The target is a bacterial response regulator receiver domain-containing protein.

Target sequence: MASVLVVDDEFGITEVLDALLTDAGHHVRRAINGRQALELVHEQRPDLILLDMMMPIMDGPTTLKAIRSDPQSASTPVILMSSLPPDKVVKMVDQAFESILTKPFRAKDAIEAINTALTGSA

Starting binder sequence: SKRMRDLIKLAGEVLLMLDDAIEDFREAGKTKTAENLFNSKLIYIPMFPKRKAQFKREEAAANQ

Predicted starting complex, target first:
């Protein structure tokens, strides 16, 4: 049982992830941009953040930088999500993250990445 | 155009992820969860034209 924050403006993606995470017994919160994500982190620190790279208002790289800059969330594991190849995603960020889920991803690959990130943070 | 084909491809990828998860839940006997996701798919389909129009406006603004 973990608290997971899913940050993505794409309804279909957040519905898939919510269903997968809830079925696995996790508590899920959802945000559609980086500003909303940071508000939810400040209300209650999640155990894991799934963070889309391309969002309106406040994008993934900016959001990750803000997460790492706040001592309350600086060590929270983050999985990045993107349609771009991992080689390009790595060039967009300067801060630490656990892994990259490349869209489209399989349900089993998402759950494996989530489980790895949750165990690696202990 | 190439950008329009890319947008259609992305929407198709979302539908593939929904279908993959729905089938996985059905095979696991989690019929209610699968039905809920199928209803989400039905909600998502009409949103596709709005996302396409929004993307076109954002693309035009970025090219100015």
């Amino acid at each position: 049982m973990a608290s997971v924050l899913v940050v993505d403006d794409e309804f279909g993606i957040t519905e898939v992830l919510d269903a997968l995470l809830t079925d696995a017994g996790h508590h899920v919160r959802r945000a559609i941009n980086g500003r909303q994500a940071l508000e939810l982190v400040h209300e209650q620190r999640p155990d894991l953040i799934l963070l889309d790279m391309m969002m309106p208002i406040m994008d993934g790289p900016t959001t990750l930088k803000a997460i790492r800059s706040d001592p309350q969330s600086a060590s929270t594991p983050v999985i990045l999500m993107s349609s771009l190849p991992p080689d390009k995603v790595v060039k967009m960020v300067d801060q630490a993250f656990e892994s990259i889920l490349t869209k489209p991803f399989r349900a089993k690959d998402a759950i494996e990445a989530i489980n790895t990130a949750l165990t690696g943070s202990a | 155009s190439k950008r329009m084909r890319d947008l259609i491809k992305l929407a198709g990828e979302v539908l593939l992820m929904l279908d993959d998860a729905i089938e996985d839940f059905r095979e696991a006997g989690k019929t209610k969860t699968a039905e809920n996701l199928f209803n989400s798919k039905l909600i998502y389909i009409p949103m596709f034209p709005k996302r396409k129009a929004q993307f076109k406006r954002e693309e035009a603004a970025a090219n100015q």

Every structure and binding outcome here is a prediction from a modeled interface, not a measurement.

## Variant 1: Leu10→Ile/Phe25→Trp

The predicted binding verdict on Leu10→Ile/Phe25→Trp is much worse than for the starting design, which remains the template for further mutations. In the binder's first helix, Leu10 only grazes target Ser83, while Phe25 rests against target Ala19, Leu20 and Asp23. The variant has no reliable modeled placement. The larger tryptophan may not fit where phenylalanine does, but the two mutations cannot be judged separately.

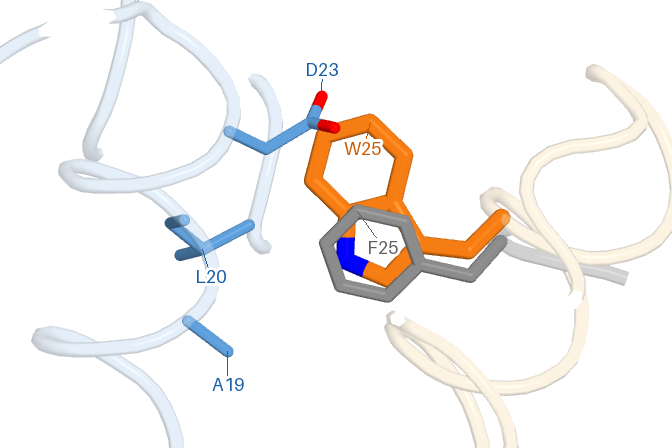
Binder Phe25→Trp, with the old side chain in gray, the new one in orange, and target Ala19, Leu20 and Asp23 in blue. In every panel, a dashed line is a polar contact in that particular model; the description keeps to bonds found in a majority of the models.

## Variant 2: Leu7→Tyr

The binder bearing Leu7→Tyr is predicted to perform about like the template. Position 7 lies early in the first helix, and neither side chain keeps a steady contact with the target in this setting. The mutation is not kept.

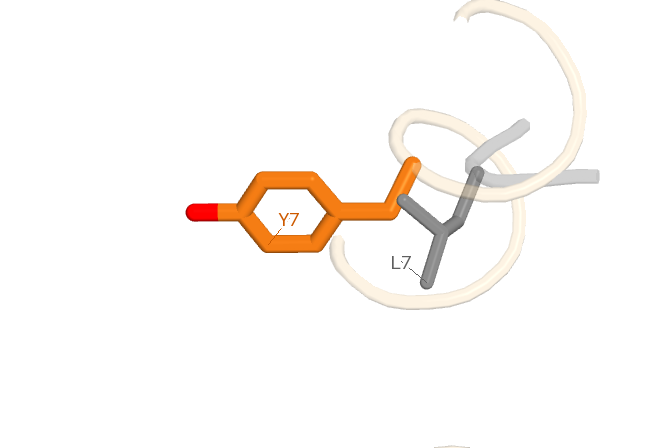
Binder Leu7→Tyr, with no target residue near enough to draw.

## Variant 3: Lys30→Gln/Leu37→His

There is reason to expect that Lys30→Gln/Leu37→His makes binding much weaker, so the template stands. Lys30, in the binder's loop, forms a salt bridge with target Asp23, and Leu37, in its second helix, lies against target Glu15 and Ala19. The variant's contacts are uncertain. Glutamine removes a positive charge and histidine puts a polar ring in place of a hydrophobic side chain, and either could be costly.

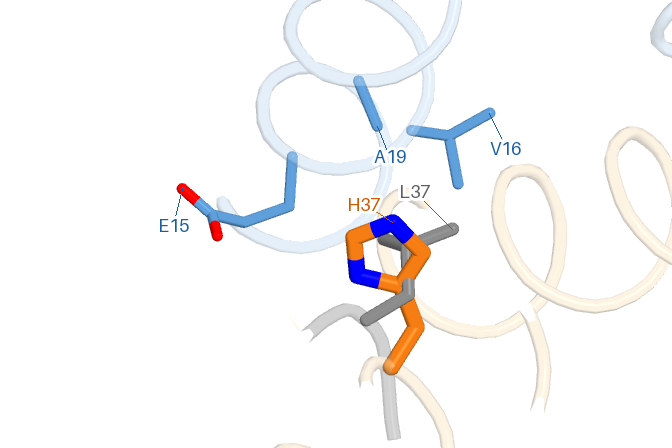
Binder Leu37→His, with the variant laid onto the template's pose, beside target Glu15, Val16 and Ala19.

## Variant 4: Asp24→Pro/Lys30→Ala

For Asp24→Pro/Lys30→Ala, the verdict is a large drop in predicted binding, and neither mutation is kept. Binder Asp24 only brushes target Ala107, but it sits in the first helix, where proline cannot donate the usual backbone hydrogen bond. Alanine at binder position 30 also gives up the salt bridge to target Asp23. With no dependable pose to inspect, a distorted helix and a lost charge pair are both plausible causes.

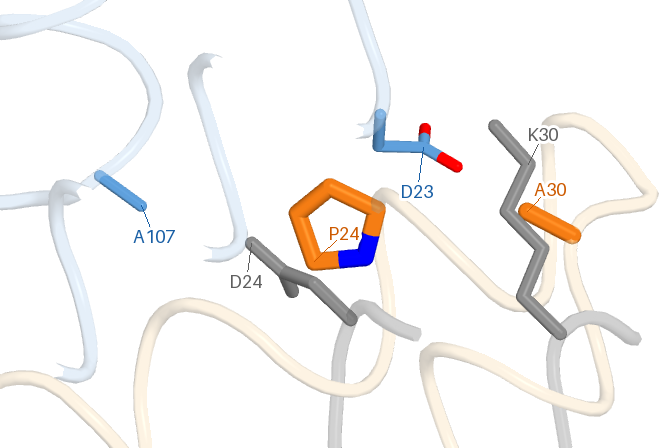
Binder Asp24→Pro/Lys30→Ala with target Asp23 and Ala107.

## Variant 5: Glu13→Lys/Arg51→Met

The binder bearing Glu13→Lys/Arg51→Met is predicted to underperform the template and is set aside. Glu13, in the first helix, leans on target Pro104, while Arg51, in the second, forms a salt bridge with target Glu10. One mutation reverses a charge and the other removes one. The variant cannot be placed with confidence, so which matters more is unclear.

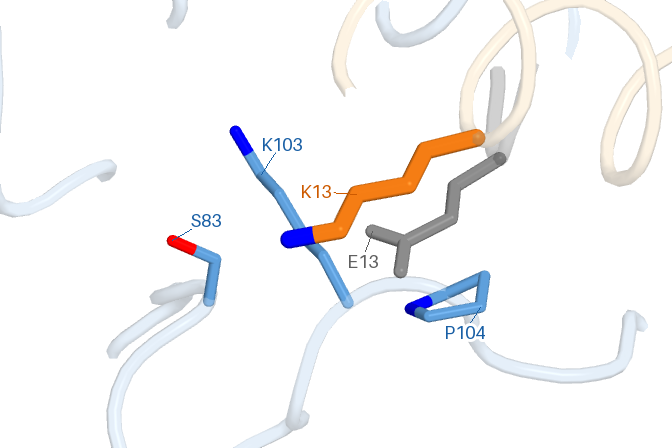
Binder Glu13→Lys with target Ser83, Lys103 and Pro104.

## Variant 6: Glu13→Phe/Tyr44→Gln

Glu13→Phe/Tyr44→Gln can be expected to weaken binding, leaving the template unchanged. Tyr44, in the binder's second helix, lies against target Glu10 and Phe11, and glutamine cannot offer the same broad aromatic face. Phenylalanine at binder position 13 meanwhile replaces an acid with a bulky ring near target Pro104. Either might explain the loss, although the new arrangement is unresolved.

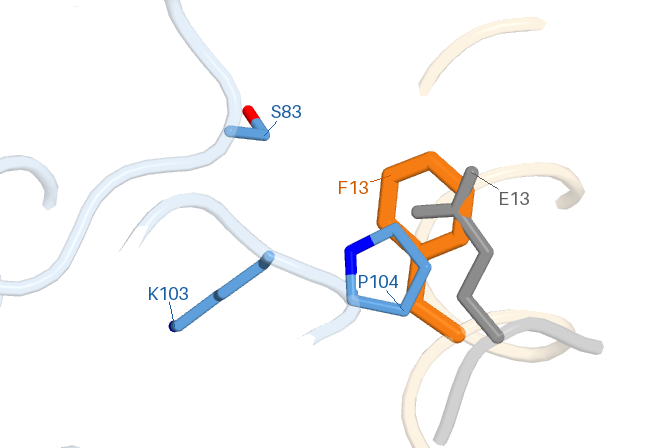
Binder Glu13→Phe with target Ser83, Lys103 and Pro104.

## Variant 7: Val14→Lys/Tyr44→Leu

The computed verdict on Val14→Lys/Tyr44→Leu is much poorer binding, and the pair is dropped. Val14, in the binder's first helix, nestles against target Glu10, Gly12 and Ile13. Glycine has no side chain, so a partner can approach its backbone closely, perhaps leaving little room for a long, charged lysine. Leucine also removes the binder's ring beside target Phe11. No trustworthy pose emerges to distinguish these explanations.

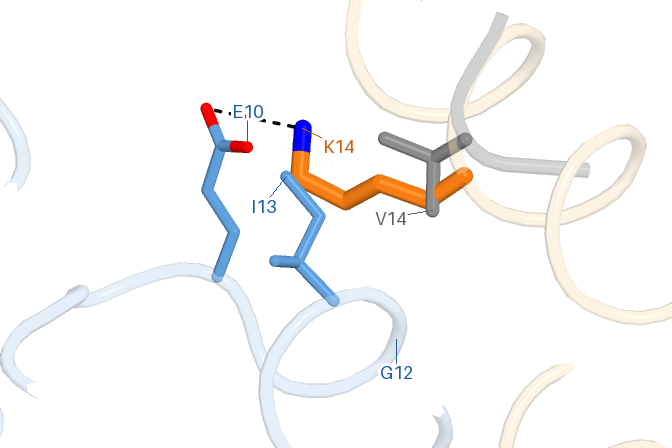
Binder Val14→Lys with target Glu10, Gly12 and Ile13.

## Variant 8: Ala21→Tyr/Ile43→Trp

The binder carrying Ala21→Tyr/Ile43→Trp falls far behind the template in predicted binding and is not kept. Ala21, in the first helix, lightly touches target Val16, and Ile43, in the second, meets target Phe11. Both replacements are much larger, and the variant finds no convincing placement. Crowding is a reasonable guess, since a light contact need not mean there is space to fill.

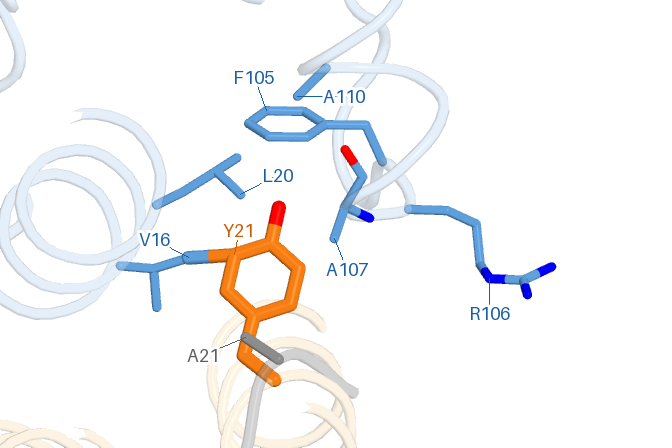
Binder Ala21→Tyr with target Val16, Leu20, Phe105, Arg106, Ala107 and Ala110.

## Variant 9: Asp24→Phe

There is reason to expect that Asp24→Phe makes binding stronger. Where aspartate hardly reaches target Ala107, phenylalanine settles against target Leu20, Ala107 and Ile111. Binder Leu16 also gains contact with target Pro104, and binder Ala21 sits more firmly on target Val16. The ring probably helps by covering a hydrophobic patch between two target helices, a poor environment for a charged carboxylate. This variant becomes the template.

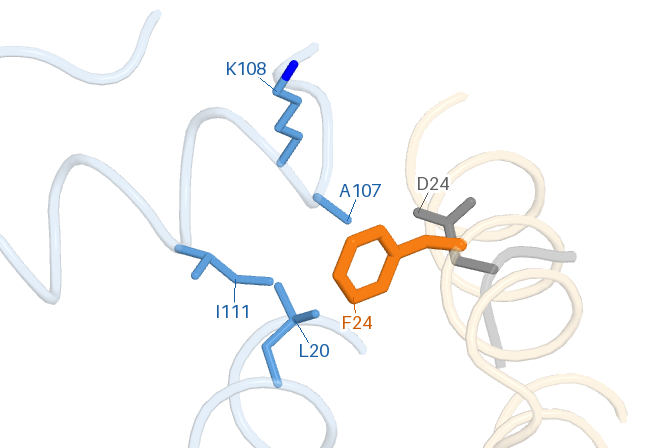
Binder Asp24→Phe with target Leu20, Ala107, Lys108 and Ile111.

## Variant 10: Leu37→Arg/Met47→Phe

The verdict on Leu37→Arg/Met47→Phe is a steep fall in predicted binding, so the template stays. Binder Arg37 still touches target Ala19 and forms salt bridges with target Glu15 and Asp18, but it also approaches the like-charged target Arg30. Binder Ser40 loses its hydrogen bond and packing with target Glu15. Further along the second helix, Met47 skims target Phe11, whereas Phe47 holds no steady contact.

New contacts from binder Phe38 to target Val16 and Ala19, and from binder Lys41 to target Phe11, do not rescue the variant. Repulsion and the lost hydrogen bond may outweigh the gains, though neither mutation is tested alone.

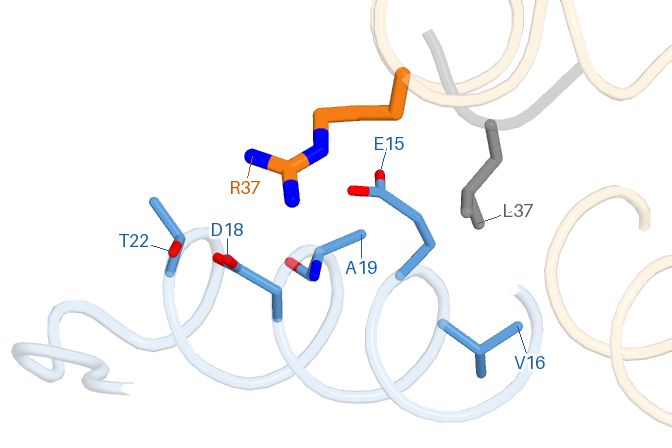
Binder Leu37→Arg with target Glu15, Val16, Asp18, Ala19 and Thr22.

## Variant 11: Met17→Phe/Lys30→Tyr

The binder bearing Met17→Phe/Lys30→Tyr is predicted to underperform the template by a wide margin and is discarded. Met17, in the first helix, fits among target Ile13, Lys103, Pro104 and Phe105. A rigid ring may follow that surface less well than flexible methionine, and tyrosine cannot replace binder Lys30's salt bridge to target Asp23. Both are inferences, as the variant's pose is uncertain.

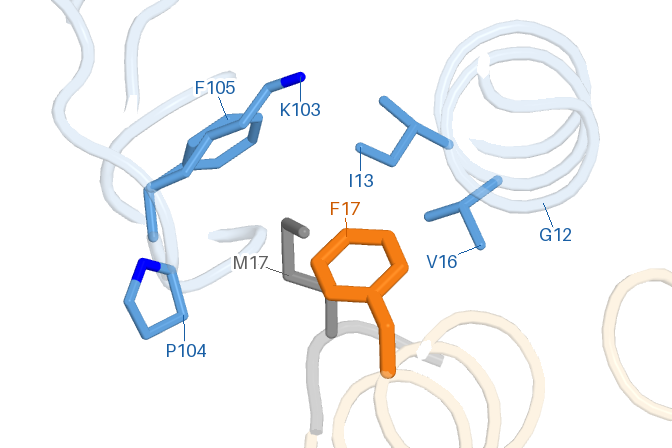
Binder Met17→Phe with target Gly12, Ile13, Val16, Lys103, Pro104 and Phe105.

## Variant 12: Val14→Tyr

Val14→Tyr is expected to make binding far weaker and is not carried forward. Valine contacts target Glu10, Gly12 and Ile13, but tyrosine retains only Gly12. Binder Glu13 also loses the hydrogen bond it makes to target Ser83 in the template, and binder Met17 loses touch with target Lys103. This single mutation suggests that bulk at position 14 disturbs the fit of its neighbors too.

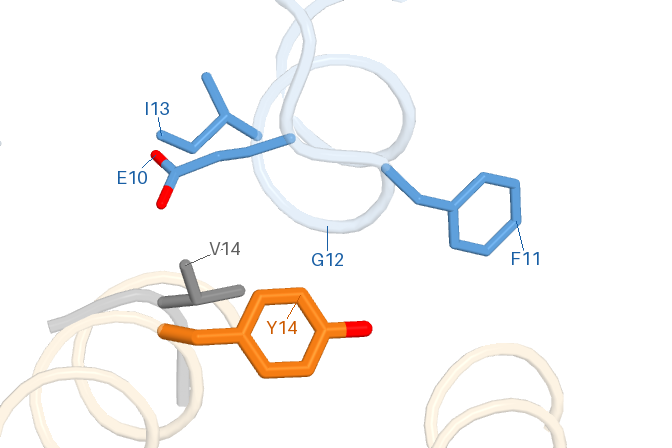
Binder Val14→Tyr with target Glu10, Phe11, Gly12 and Ile13.

## Variant 13: Glu13→Asp/Val14→Thr

The predicted verdict on Glu13→Asp/Val14→Thr is improved binding, and both mutations enter the template. The shorter Asp13 stays against target Pro104 but lacks the hydrogen bond to target Ser83. Threonine, branched like valine and similar in size, preserves the contacts with target Glu10, Gly12 and Ile13. Binder Leu18 and Tyr44 now reach target Gly12 as well. Compact side chains may let the helices seat more closely, but the credit belongs to the pair.

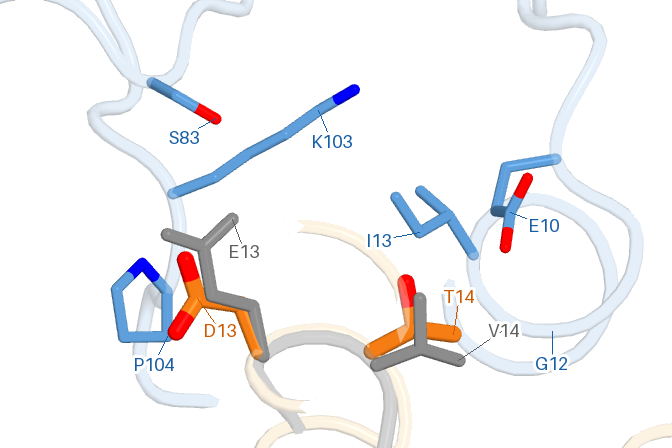
Binder Glu13→Asp/Val14→Thr with target Glu10, Gly12, Ile13, Ser83, Lys103 and Pro104.

## Variant 14: Lys56→Ala

The binder bearing Lys56→Ala performs much like the template in the predictions. Position 56 lies late in the second helix, where neither lysine nor alanine steadily engages the target. Lysine stays.

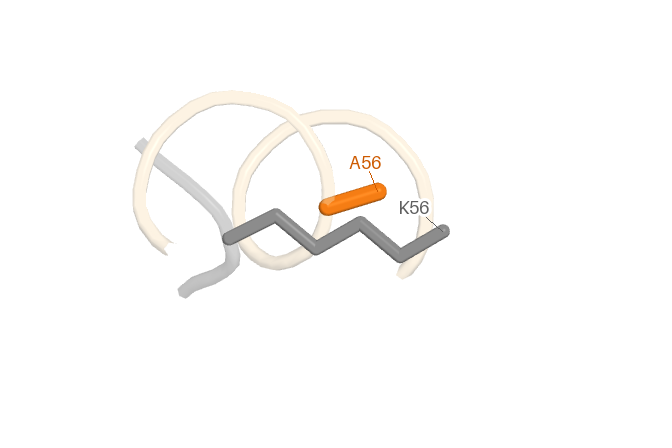
Binder Lys56→Ala, with no target residue close enough to show.

## Variant 15: Leu7→Tyr/Phe48→Val

There is reason to expect that Leu7→Tyr/Phe48→Val strengthens binding, and this variant becomes the template. Unlike leucine, Tyr7 forms a hydrogen bond with target Glu10. Position 48, in the binder's second helix, has no lasting target contact before or after. Meanwhile, binder Thr14 loses contact with target Glu10, and binder Leu18 with target Gly12.

A tyrosine hydroxyl suits a carboxylate partner, making the new bond an appealing explanation. However, Leu7→Tyr alone makes little difference in variant 2, so any benefit may depend on Phe48→Val or on the mutations adopted in between.

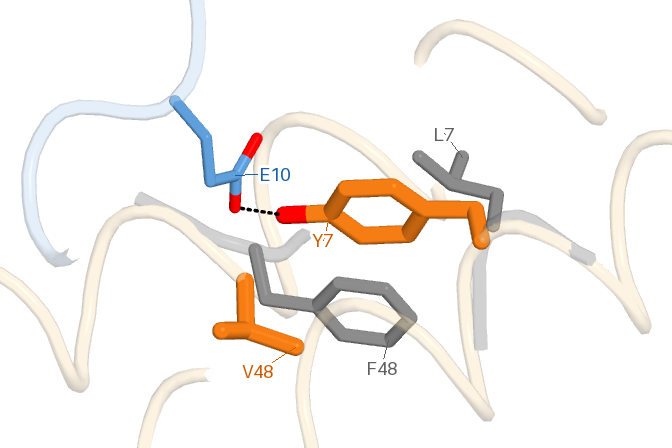
Binder Leu7→Tyr/Phe48→Val with target Glu10.

## Variant 16: Lys56→Ala

The verdict on Lys56→Ala in the updated template is that predicted binding holds about steady. Again, neither side chain maintains contact with the target, suggesting that this position contributes little to the interface. The template is unchanged.

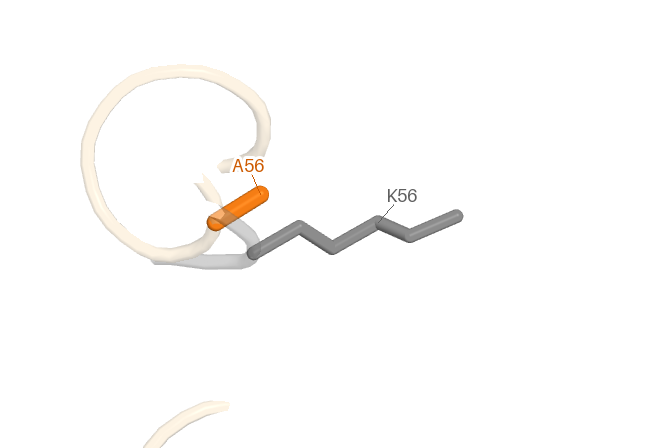
Binder Lys56→Ala, with no target residue within drawing range.

## Variant 17: Leu18→Ile/Phe24→Ile

The binder bearing Leu18→Ile/Phe24→Ile is predicted to underperform the template and is not adopted. In the first helix, Ile18 keeps leucine's contact with target Val16 and adds target Gly12. Ile24, however, only grazes target Ala107 and loses target Leu20 and Ile111, while binder Ala21 slips from target Val16. Isoleucine probably lacks the reach to cover this hydrophobic patch, which agrees with variant 9, though Leu18→Ile may also contribute.

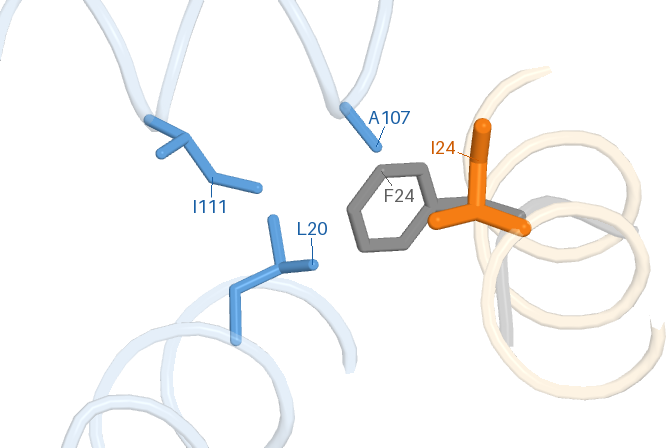
Binder Phe24→Ile with target Leu20, Ala107 and Ile111.

## The final design

Variant 15 is the best of the series, with far better predicted binding than the start and a confidently modeled interface. It carries Leu7→Tyr/Glu13→Asp/Val14→Thr/Asp24→Phe/Phe48→Val.

Final binder sequence: SKRMRDYIKLAGDTLLMLDDAIEFFREAGKTKTAENLFNSKLIYIPMVPKRKAQFKREEAAANQ

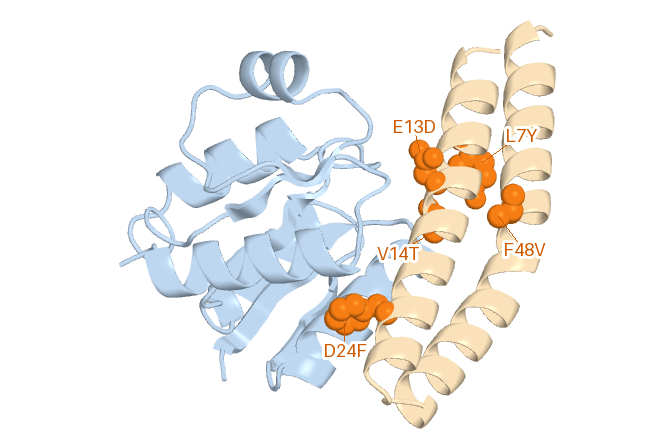
The whole final complex, with the target in pale blue, the binder in pale orange, and side chains that differ from the start as orange spheres.

## What this target wants from a binder

The predictions favor a first helix that matches side-chain size to the target's surface. The clearest evidence supports phenylalanine at binder position 24, covering target Leu20, Ala107 and Ile111, and a compact residue such as threonine or valine at position 14, against target Gly12 and Ile13. Around them, the best design keeps flexible Met17 by target Ile13 and the Lys103 to Phe105 loop, Leu18 and small Ala21 on target Val16, and Phe25 on target Ala19 and Leu20. Its second helix places Leu37 against target Glu15 and Ala19, and Ile43, Tyr44 and Met47 around target Phe11.

Polar partners complete the favored interface. Binder Asp20 pairs with target Arg106, binder Lys30 with target Asp23, and binder Ser40 with target Glu15. Binder Tyr7 and Tyr44 form hydrogen bonds with target Glu10, and the binder's short Asp13 rests on target Pro104. Outside positions 14 and 24, these preferences rest mainly on modeled contacts and paired mutations, so they are less certain.

The predictions argue against bulk at binder position 14. More tentatively, they disfavor larger rings at 17, 21, 25 and 43, proline or isoleucine at 24, histidine or arginine at 37, and the loss of Lys30 or Tyr44. They favor adding hydrophobic surface where the target has an uncovered patch, while keeping side chains small where the fit is already close.